# Side-chain requirements of a helical minibinder against ZrgA

The face of a β-sheet poses a mixed chemical problem: small nonpolar patches lie among charged and polar side chains, and a binder must cover the former while leaving the latter paired or solvated. The site considered here, on a ZrgA family zinc uptake protein from Spongiibacter, combines such a face with a proline-containing loop. All structures are modeled, and the effects on binding are estimates that have not been tested experimentally.

Target sequence: MLKTSGLIGLLTLALATHADEPALPRAHVHGQATLTVAVEGKALEIHLDSAAMNLLGFEHRANSQAEKRRLTALRKELGDVQQRLQLQGGQCRLREQWTNIDERFEPGSDEHRDGAHRDIEARYRFHCERPSTLRGLRTDLLSKYPALNLLSVQWLVGGRQGALTLDNSRDNVSFR

Starting binder, with 63 residues and two helices: MPSLLEVRRRYLRFQFKFQEILEANGGRFTPEEERQYRRLDRYFRREIRRARRRERRRRRRRR

This is the structural model for those sequences.
Amino acid sequence: MLKTSGLIGLLTLALATHADEPALPRAHVHGQATLTVAVEGKALEIHLDSAAMNLLGFEHRANSQAEKRRLTALRKELGDVQQRLQLQGGQCRLREQWTNIDERFEPGSDEHRDGAHRDIEARYRFHCERPSTLRGLRTDLLSKYPALNLLSVQWLVGGRQGALTLDNSRDNVSFR
Amino acid sequence: MPSLLEVRRRYLRFQFKFQEILEANGGRFTPEEERQYRRLDRYFRREIRRARRRERRRRRRRR
């Protein structure tokens, strides 16, 4: 007597959740910016977030020729990473950099300039050959941009967290 | 797919942002801030776990 058993295939639906990252409350404070530093293995990432007024002098897309020239100059200034951000120790080399300038402030956007995106953001990724030797960070952001008065530096380095707010009297942070 | 580095950096910024809010409020969250904090904290903890699993798989190269 042969038993024919129907095999009921279990169809497992793998639903890939594509939930967007929830938005952080935005701190749009003129004169203030945030610099966040994190290290994992030999990779280091720095993220700058500033009200556009602090760096650019306006908070709308560039329209006039003077505004377009200023935007071009700012892009170049933020691309000069060795002048803006000097890592102390670690033997770090820049691997990638990005800003939101092209997406948010270039002319020809159909978007109203009263939108929720009035910040300049920059992101820098480094490879560090000796990350355990990282001691700190020096930056010229406060001297380079007179409209910037306070820089909140937040770090996760060597398994430790810290924060320090810099003003015009100070250009460096120790990660110790 | 964000790296573990990027997720941990964003979690750090989230923690300090809400610390600033807490201090500005005199040591309390509003009910709305409490809900937003919990929602973001769950999100980041989940993303860190996912990113750690991806890093472990990448490190386990086969011969």

Mutations always refer to the binder, and residues of ZrgA are marked as the target's. Each round builds on the current lead, initially the starting design.

## The sheet-facing side of helix 1

Round 1 introduces p.Leu5Ile/p.Glu6Leu/p.Arg9Lys/p.Lys17Arg. Leu5 covers target Ala38 to Glu40 and Ala43 to Glu45, Glu6 and Arg9 pair with target Arg125 and Glu45 respectively, and Lys17 meets target Pro25 and Ala27. The set weakens predicted affinity and is dropped. In a shifted pose, Lys9 keeps its salt bridge and Arg17 gains one with target Asp49. Narrower coverage by Ile5 and the lost ion pair at position 6 may outweigh that gain.

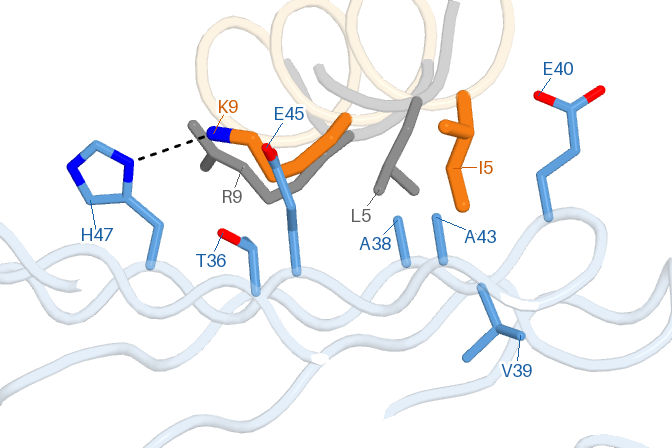
p.Leu5Ile/p.Arg9Lys near target Ala38, Glu45 and His47, with old side chains gray, new ones orange and target residues blue. Throughout, dashed lines are the polar contacts of just the one model drawn; only those that persist from model to model count as bonds in the text.

Round 2, p.Leu12Phe/p.Phe16Glu, alters Leu12, which rests on target Gln154, Trp155, Leu156 and Gln161, and Phe16, which covers target Gln154, Gly162 and Ala163. We expect far weaker binding than the current lead's. No reliable pose emerges; crowding at position 12 or an unpaired charge at 16 could be responsible.

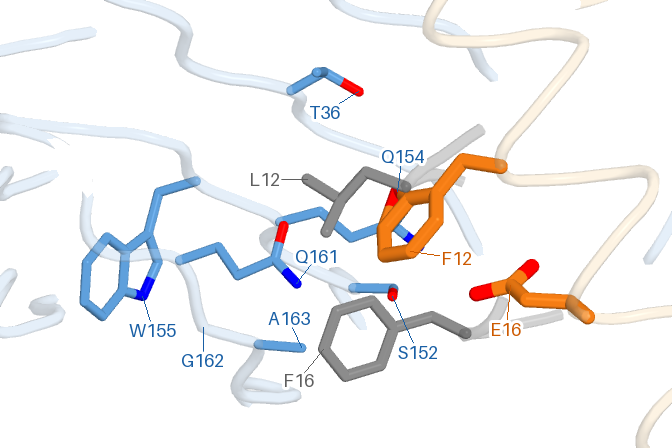
p.Leu12Phe/p.Phe16Glu beside target Gln154, Trp155 and Gly162.

Round 3 applies p.Leu5Ile/p.Glu6Ile/p.Arg10Gly/p.Phe14Leu. Leu5 and Glu6 face the sheet, while Arg10 pairs with target Glu21 and Phe14 contacts target Leu24. The variant is computed to bind much less strongly, and its placement is uncertain. Removing charged partners and putting flexible glycine in a helix are plausible costs.

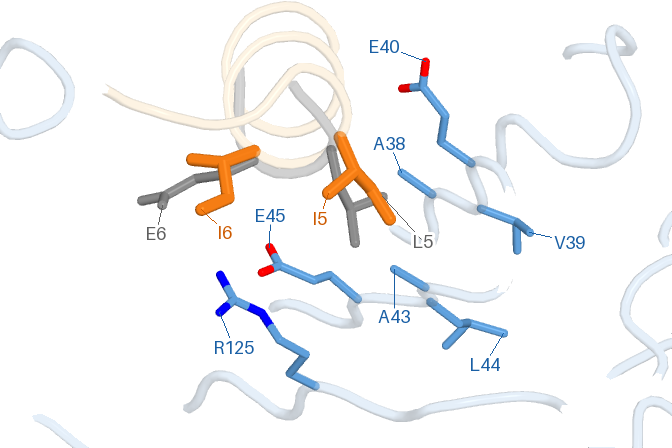
p.Leu5Ile/p.Glu6Ile near target Ala38, Glu45 and Arg125.

In round 4, p.Phe14Arg/p.Phe16Met replaces the rings lying against target Leu24 and Gln154, respectively. Predicted affinity falls sharply, with no dependable pose. Arginine may suit the nonpolar leucine poorly, and methionine lacks the flat face of Phe16.

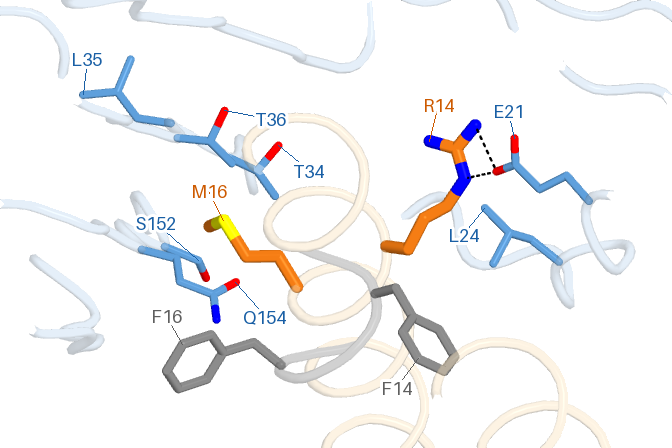
p.Phe14Arg/p.Phe16Met with target Glu21, Leu24 and Gln154.

Round 5, p.Leu5Tyr/p.Arg9Ser, changes two residues that share target Ala38 and Glu45, with Arg9 also reaching target Thr36 and His47. Much weaker binding is expected. The geometry is unresolved, but tyrosine may be too large for its patch and serine too short to span the sheet.

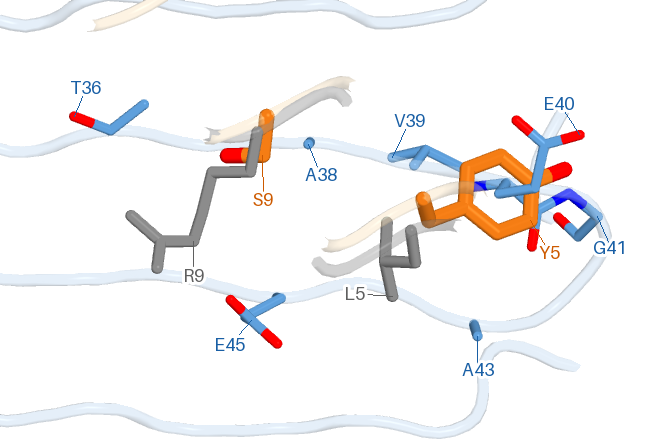
p.Leu5Tyr/p.Arg9Ser laid onto the earlier pose, near target Thr36, Ala38 and Glu45.

## The sheet and its margins

Round 6 combines p.Arg13His/p.Gln15Leu/p.Glu20Lys/p.Phe44Tyr. Arg13 contacts target Thr34 and pairs with target Asp49; Gln15, Glu20 and Phe44 only graze the target. Modeled binding is far weaker than the current lead's. Without a trustworthy pose, the cause cannot be assigned.

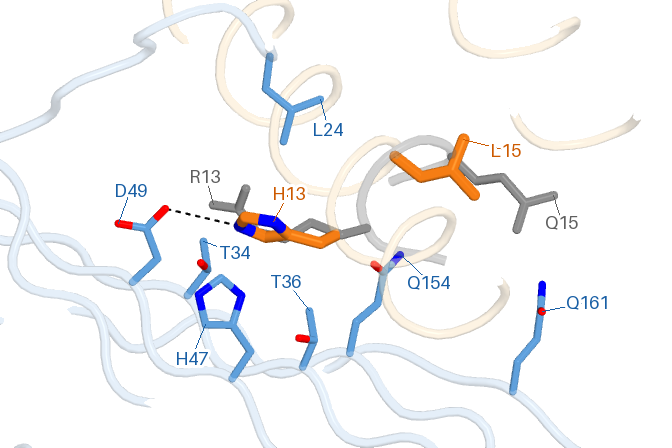
p.Arg13His/p.Gln15Leu near target Thr34, Asp49 and Gln161.

Round 7, p.Phe16Ala/p.Phe44His, removes the ring over target Gln154, Gly162 and Ala163 and alters one that brushes target Glu21. The pair lowers predicted affinity and leaves the pose uncertain. Lost coverage at position 16 seems the likelier cause, although it is not isolated.

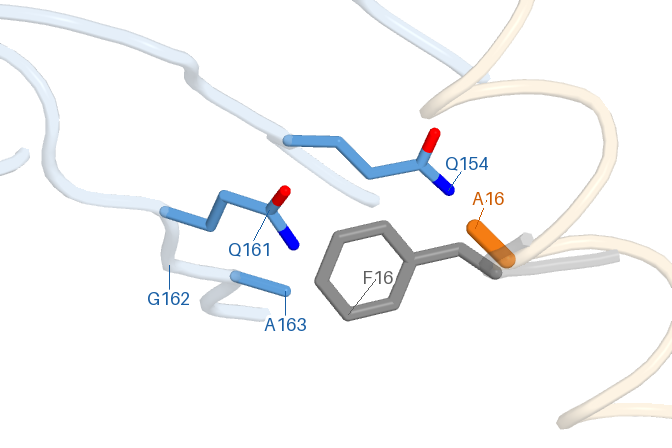
p.Phe16Ala laid onto the earlier pose, beside target Gln154, Gly162 and Ala163.

Round 8 introduces p.Leu5Tyr/p.Arg8Phe/p.Arg10Met/p.Phe16Glu. Leu5 and Phe16 cover separate sheet patches, and Arg8 and Arg10 form salt bridges with target Glu40 and Glu21. We expect weaker binding, and the binder cannot be placed reliably. Losing two cations while adding an anion probably suits this acidic site poorly.

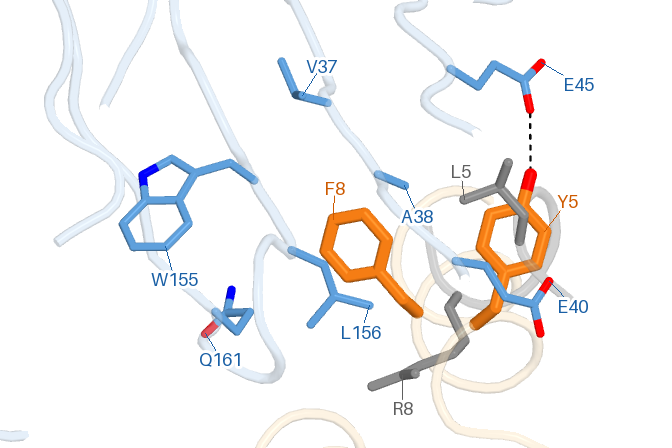
p.Leu5Tyr/p.Arg8Phe near target Ala38, Glu40 and Leu156.

Round 9 applies p.Arg13Gln/p.Phe16Leu/p.Leu40Glu/p.Tyr43Trp. Arg13 and Phe16 lie on target Thr34 and Gln154, Leu40 on target Pro22 and Leu24, and Tyr43 on target Glu21 and Pro22. The variant is predicted to bind far less strongly, so the starting design remains the current lead. No clear pose results; a carboxylate against nonpolar loop residues and loss of the ring at 16 may both contribute.

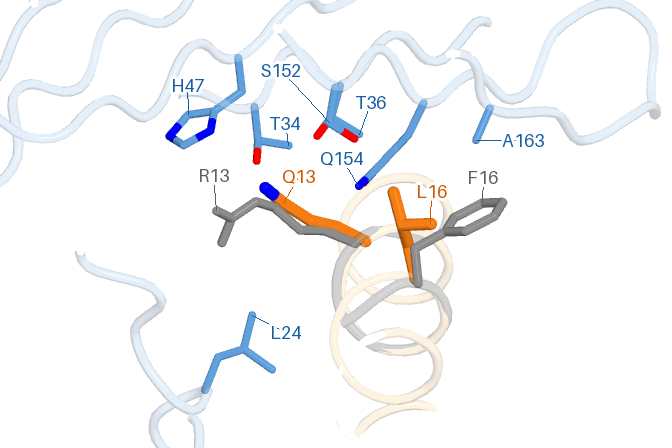
p.Arg13Gln/p.Phe16Leu laid onto the earlier pose, near target Thr34, His47 and Gln154.

Round 10, p.Leu5Val/p.Phe16Tyr, changes the residues covering the patches around target Ala38 and Gly162. Predicted affinity improves, and the variant becomes the current lead. Val5 retains most of leucine's contacts. Tyr16 preserves the ring's contacts and adds a hydrogen bond to the backbone of target Gly162, while binder Gln36 gains one to the backbone of target Ala23. Adding polar bonds with little loss of packing may explain the gain, though neither mutation is tested alone.

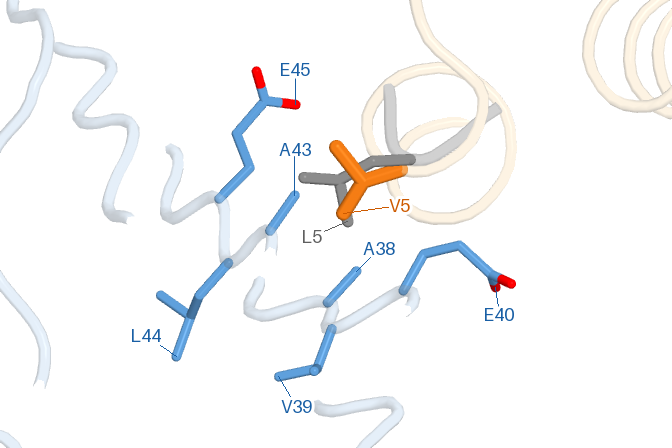
p.Leu5Val against target Ala38, Val39, Glu40 and Ala43.

## The target's N-terminal region

Round 11 introduces p.Leu4Asn/p.Gln36Phe. Leu4 leans on target Glu40, and Gln36 bonds to the backbone of target Ala23. Binding is expected to be much weaker than the current lead's. The pose shifts, Asn4 scarcely reaches target Glu40, and Phe36 meets target Leu11 and Leu15. These new nonpolar contacts apparently fail to repay the lost packing and hydrogen bond.

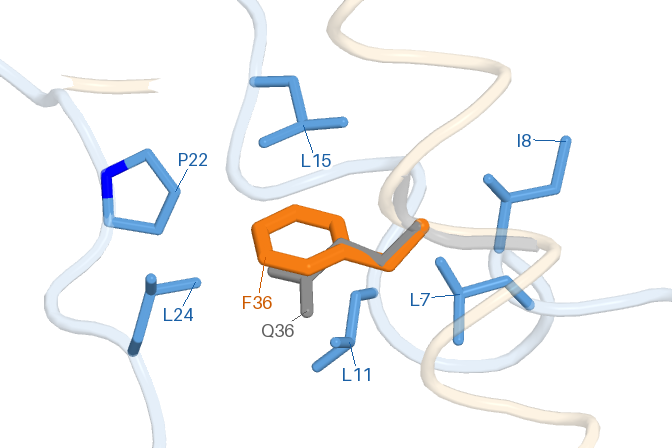
p.Gln36Phe near target Leu11, Leu15 and Leu24, with the old binder laid onto the new pose.

In round 12, p.Phe18Trp/p.Glu47Arg alters Phe18, beside target Pro25, and Glu47, which skims target Thr17. Computed binding is far weaker, with no settled pose. The larger indole may fit poorly against the loop, but the charge reversal cannot be excluded.

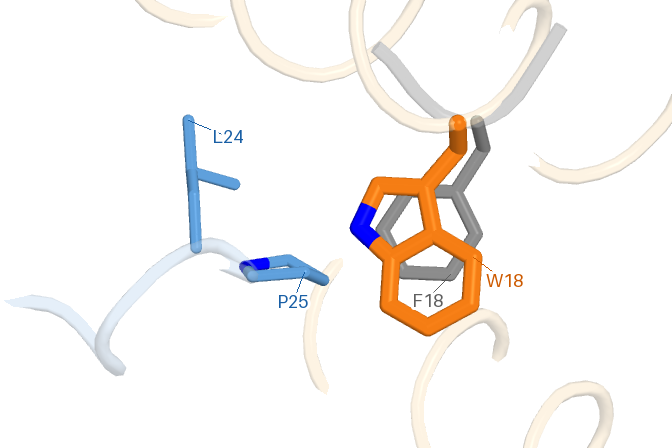
p.Phe18Trp laid onto the earlier pose, beside target Leu24 and Pro25.

## Contacts spanning sheet and loop

Round 13, p.Arg8Phe/p.Leu12Ala, replaces the partner of target Glu40 and the leucine over target Gln154 to Leu156. Predicted affinity drops steeply. The binder adopts a different pose, with Phe8 on the strand that Leu12 had covered and Ala12 against target Thr36 and Gln154. The ring may be filling vacated space, at the expense of the original alignment and salt bridge.

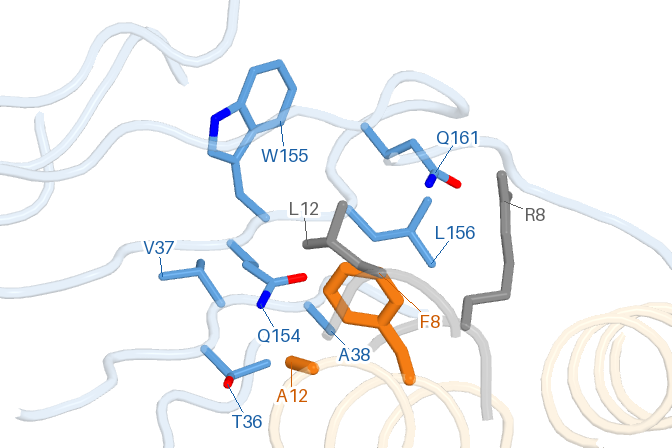
p.Arg8Phe/p.Leu12Ala with target Thr36, Gln154, Trp155 and Leu156.

Round 14 combines p.Arg9Glu/p.Arg10Tyr/p.Leu40Phe/p.Phe44Val. The arginines pair with target Glu45 and Glu21, Leu40 contacts target Pro22 and Leu24, and Phe44 has no persistent partner. We expect much weaker binding. In the shifted pose both salt bridges disappear and Phe40 misses target Leu24, although Tyr10 bonds to the backbone of target Pro22. Repulsion between Glu9 and target Glu45 probably contributes.

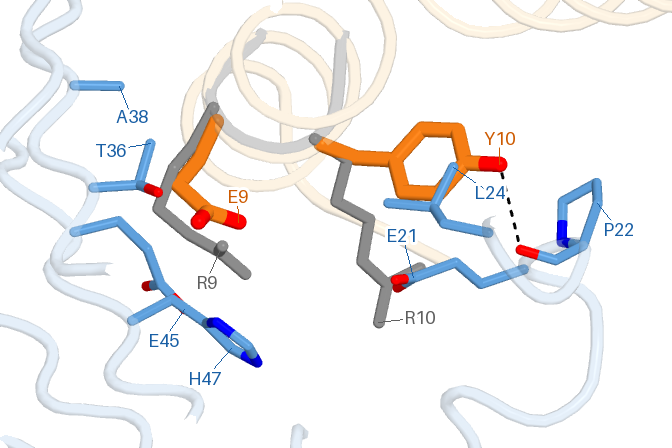
p.Arg9Glu/p.Arg10Tyr near target Glu21, Pro22 and Glu45.

Round 15 applies p.Glu6Ser/p.Arg13Gln/p.Tyr16Ala/p.Leu40Val. Glu6 touches target Glu45, Arg13 target Thr34 and Thr36, Tyr16 the target Gly162 patch, and Leu40 the loop. The variant is modeled to bind far less strongly. Gln13 bonds to target His47, but Ser6 disengages, Ala16 loses the backbone bond, and Val5 slips off target Ala38 and Val39. Removing the ring may let the helix slide.

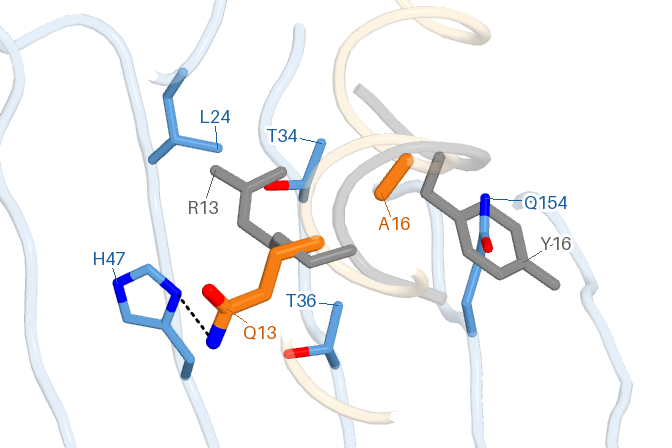
p.Arg13Gln/p.Tyr16Ala near target Thr34, His47 and Gln154, with the old binder laid onto the new pose.

Round 16, p.Ser3Pro/p.Leu40Val, changes Ser3, in marginal contact with target Arg125, and Leu40, on target Pro22 and Leu24. Predicted affinity rises, and both mutations enter the current lead. Pro3 rests against target Arg125, Val40 keeps the loop contacts, and Val5 reaches target Leu44. Proline may stiffen the approach to helix 1, although its share of the gain is unknown.

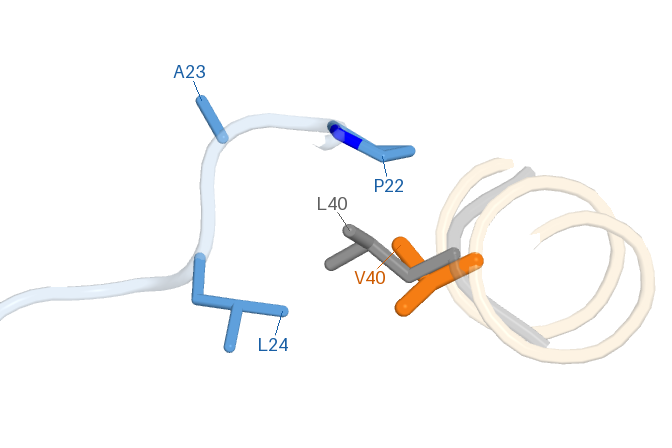
p.Leu40Val beside target Pro22, Ala23 and Leu24.

Round 17 introduces p.Arg8Lys/p.Arg13His/p.Phe14Ala/p.Lys17Thr. Arg8 pairs with target Glu40, Arg13 bonds to target Thr34, Phe14 contacts target Leu24, and Lys17 bonds to the backbone of target Pro25. We expect stronger binding, and all four are carried forward. Lys8 keeps the salt bridge, His13 bonds to target Gln154, and Ala14 and Thr17 still touch the loop. The pose shifts and Phe18 and Gln36 settle against target Pro25, suggesting that shorter side chains allow a closer fit. The same histidine appears in round 6, so its companions evidently matter.

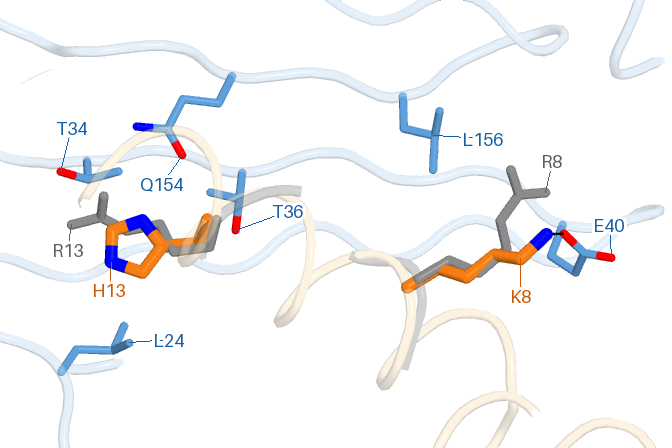
p.Arg8Lys/p.Arg13His with target Thr36, Glu40, Gln154 and Leu156.

Round 18, p.Arg9Val/p.Phe18Tyr, alters Arg9, which bonds to target Thr36 and pairs with target Glu45, and Phe18, on target Pro25. Predicted binding is about equal to that of the current lead, which is retained. Val9 covers the same sheet residues without polar bonds, and Tyr18 stays on the proline. Coverage may matter more than charge at position 9, although a new salt bridge between Glu6 and target Arg123 could be compensating.

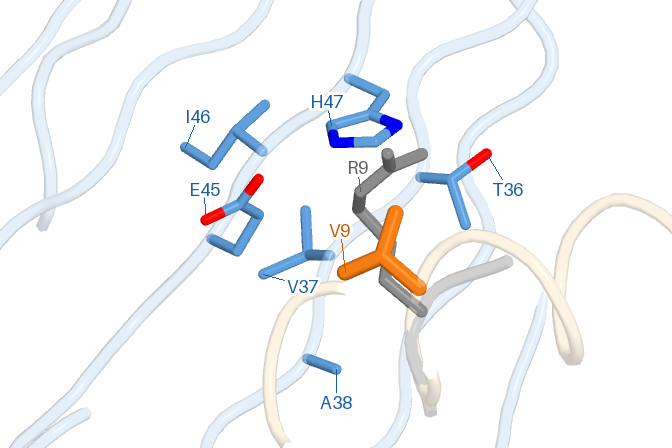
p.Arg9Val over target Thr36, Ala38, Glu45 and His47.

## The whole interface

The best design is that of round 17, which is predicted to bind far more strongly than the start. It carries p.Ser3Pro/p.Leu5Val/p.Arg8Lys/p.Arg13His/p.Phe14Ala/p.Phe16Tyr/p.Lys17Thr/p.Leu40Val.

Final sequence: MPPLVEVKRRYLHAQYTFQEILEANGGRFTPEEERQYRRVDRYFRREIRRARRRERRRRRRRR

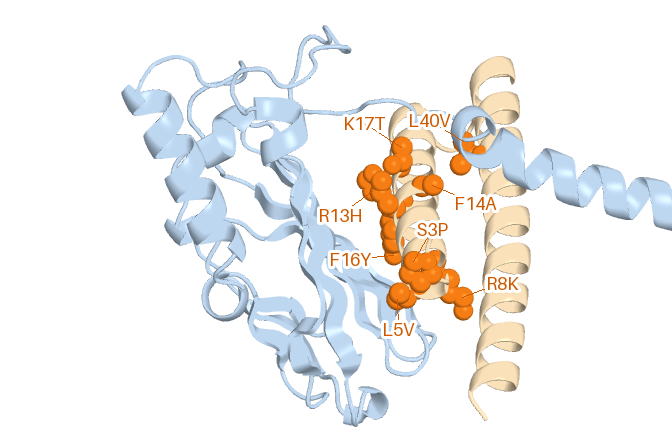
The final complex, with the target pale blue, the binder pale orange and side chains that differ from the start as orange spheres.

The predictions favor a helix anchored on the sheet at binder positions 5, 12 and 16: a compact aliphatic residue near target Ala38, leucine over target Gln154 to Leu156, and an aromatic ring by target Gly162, where tyrosine can also bond to the backbone. They favor cations at 8 and 10, facing target Glu40 and Glu21, and coverage of the sheet at 9, by arginine or valine. Pro3 and His13 fit this arrangement. Against the target's loop, modest side chains at 14, 17 and 40 suffice, alongside Phe18 and a hydrogen-bonding Gln36.

Because every round changes several residues, the choices to avoid are inferences. The predictions disfavor losing the ring at 16, resizing Leu12, placing aromatic bulk at 5, 8 or 36, and introducing carboxylates at 9, 16 or 40.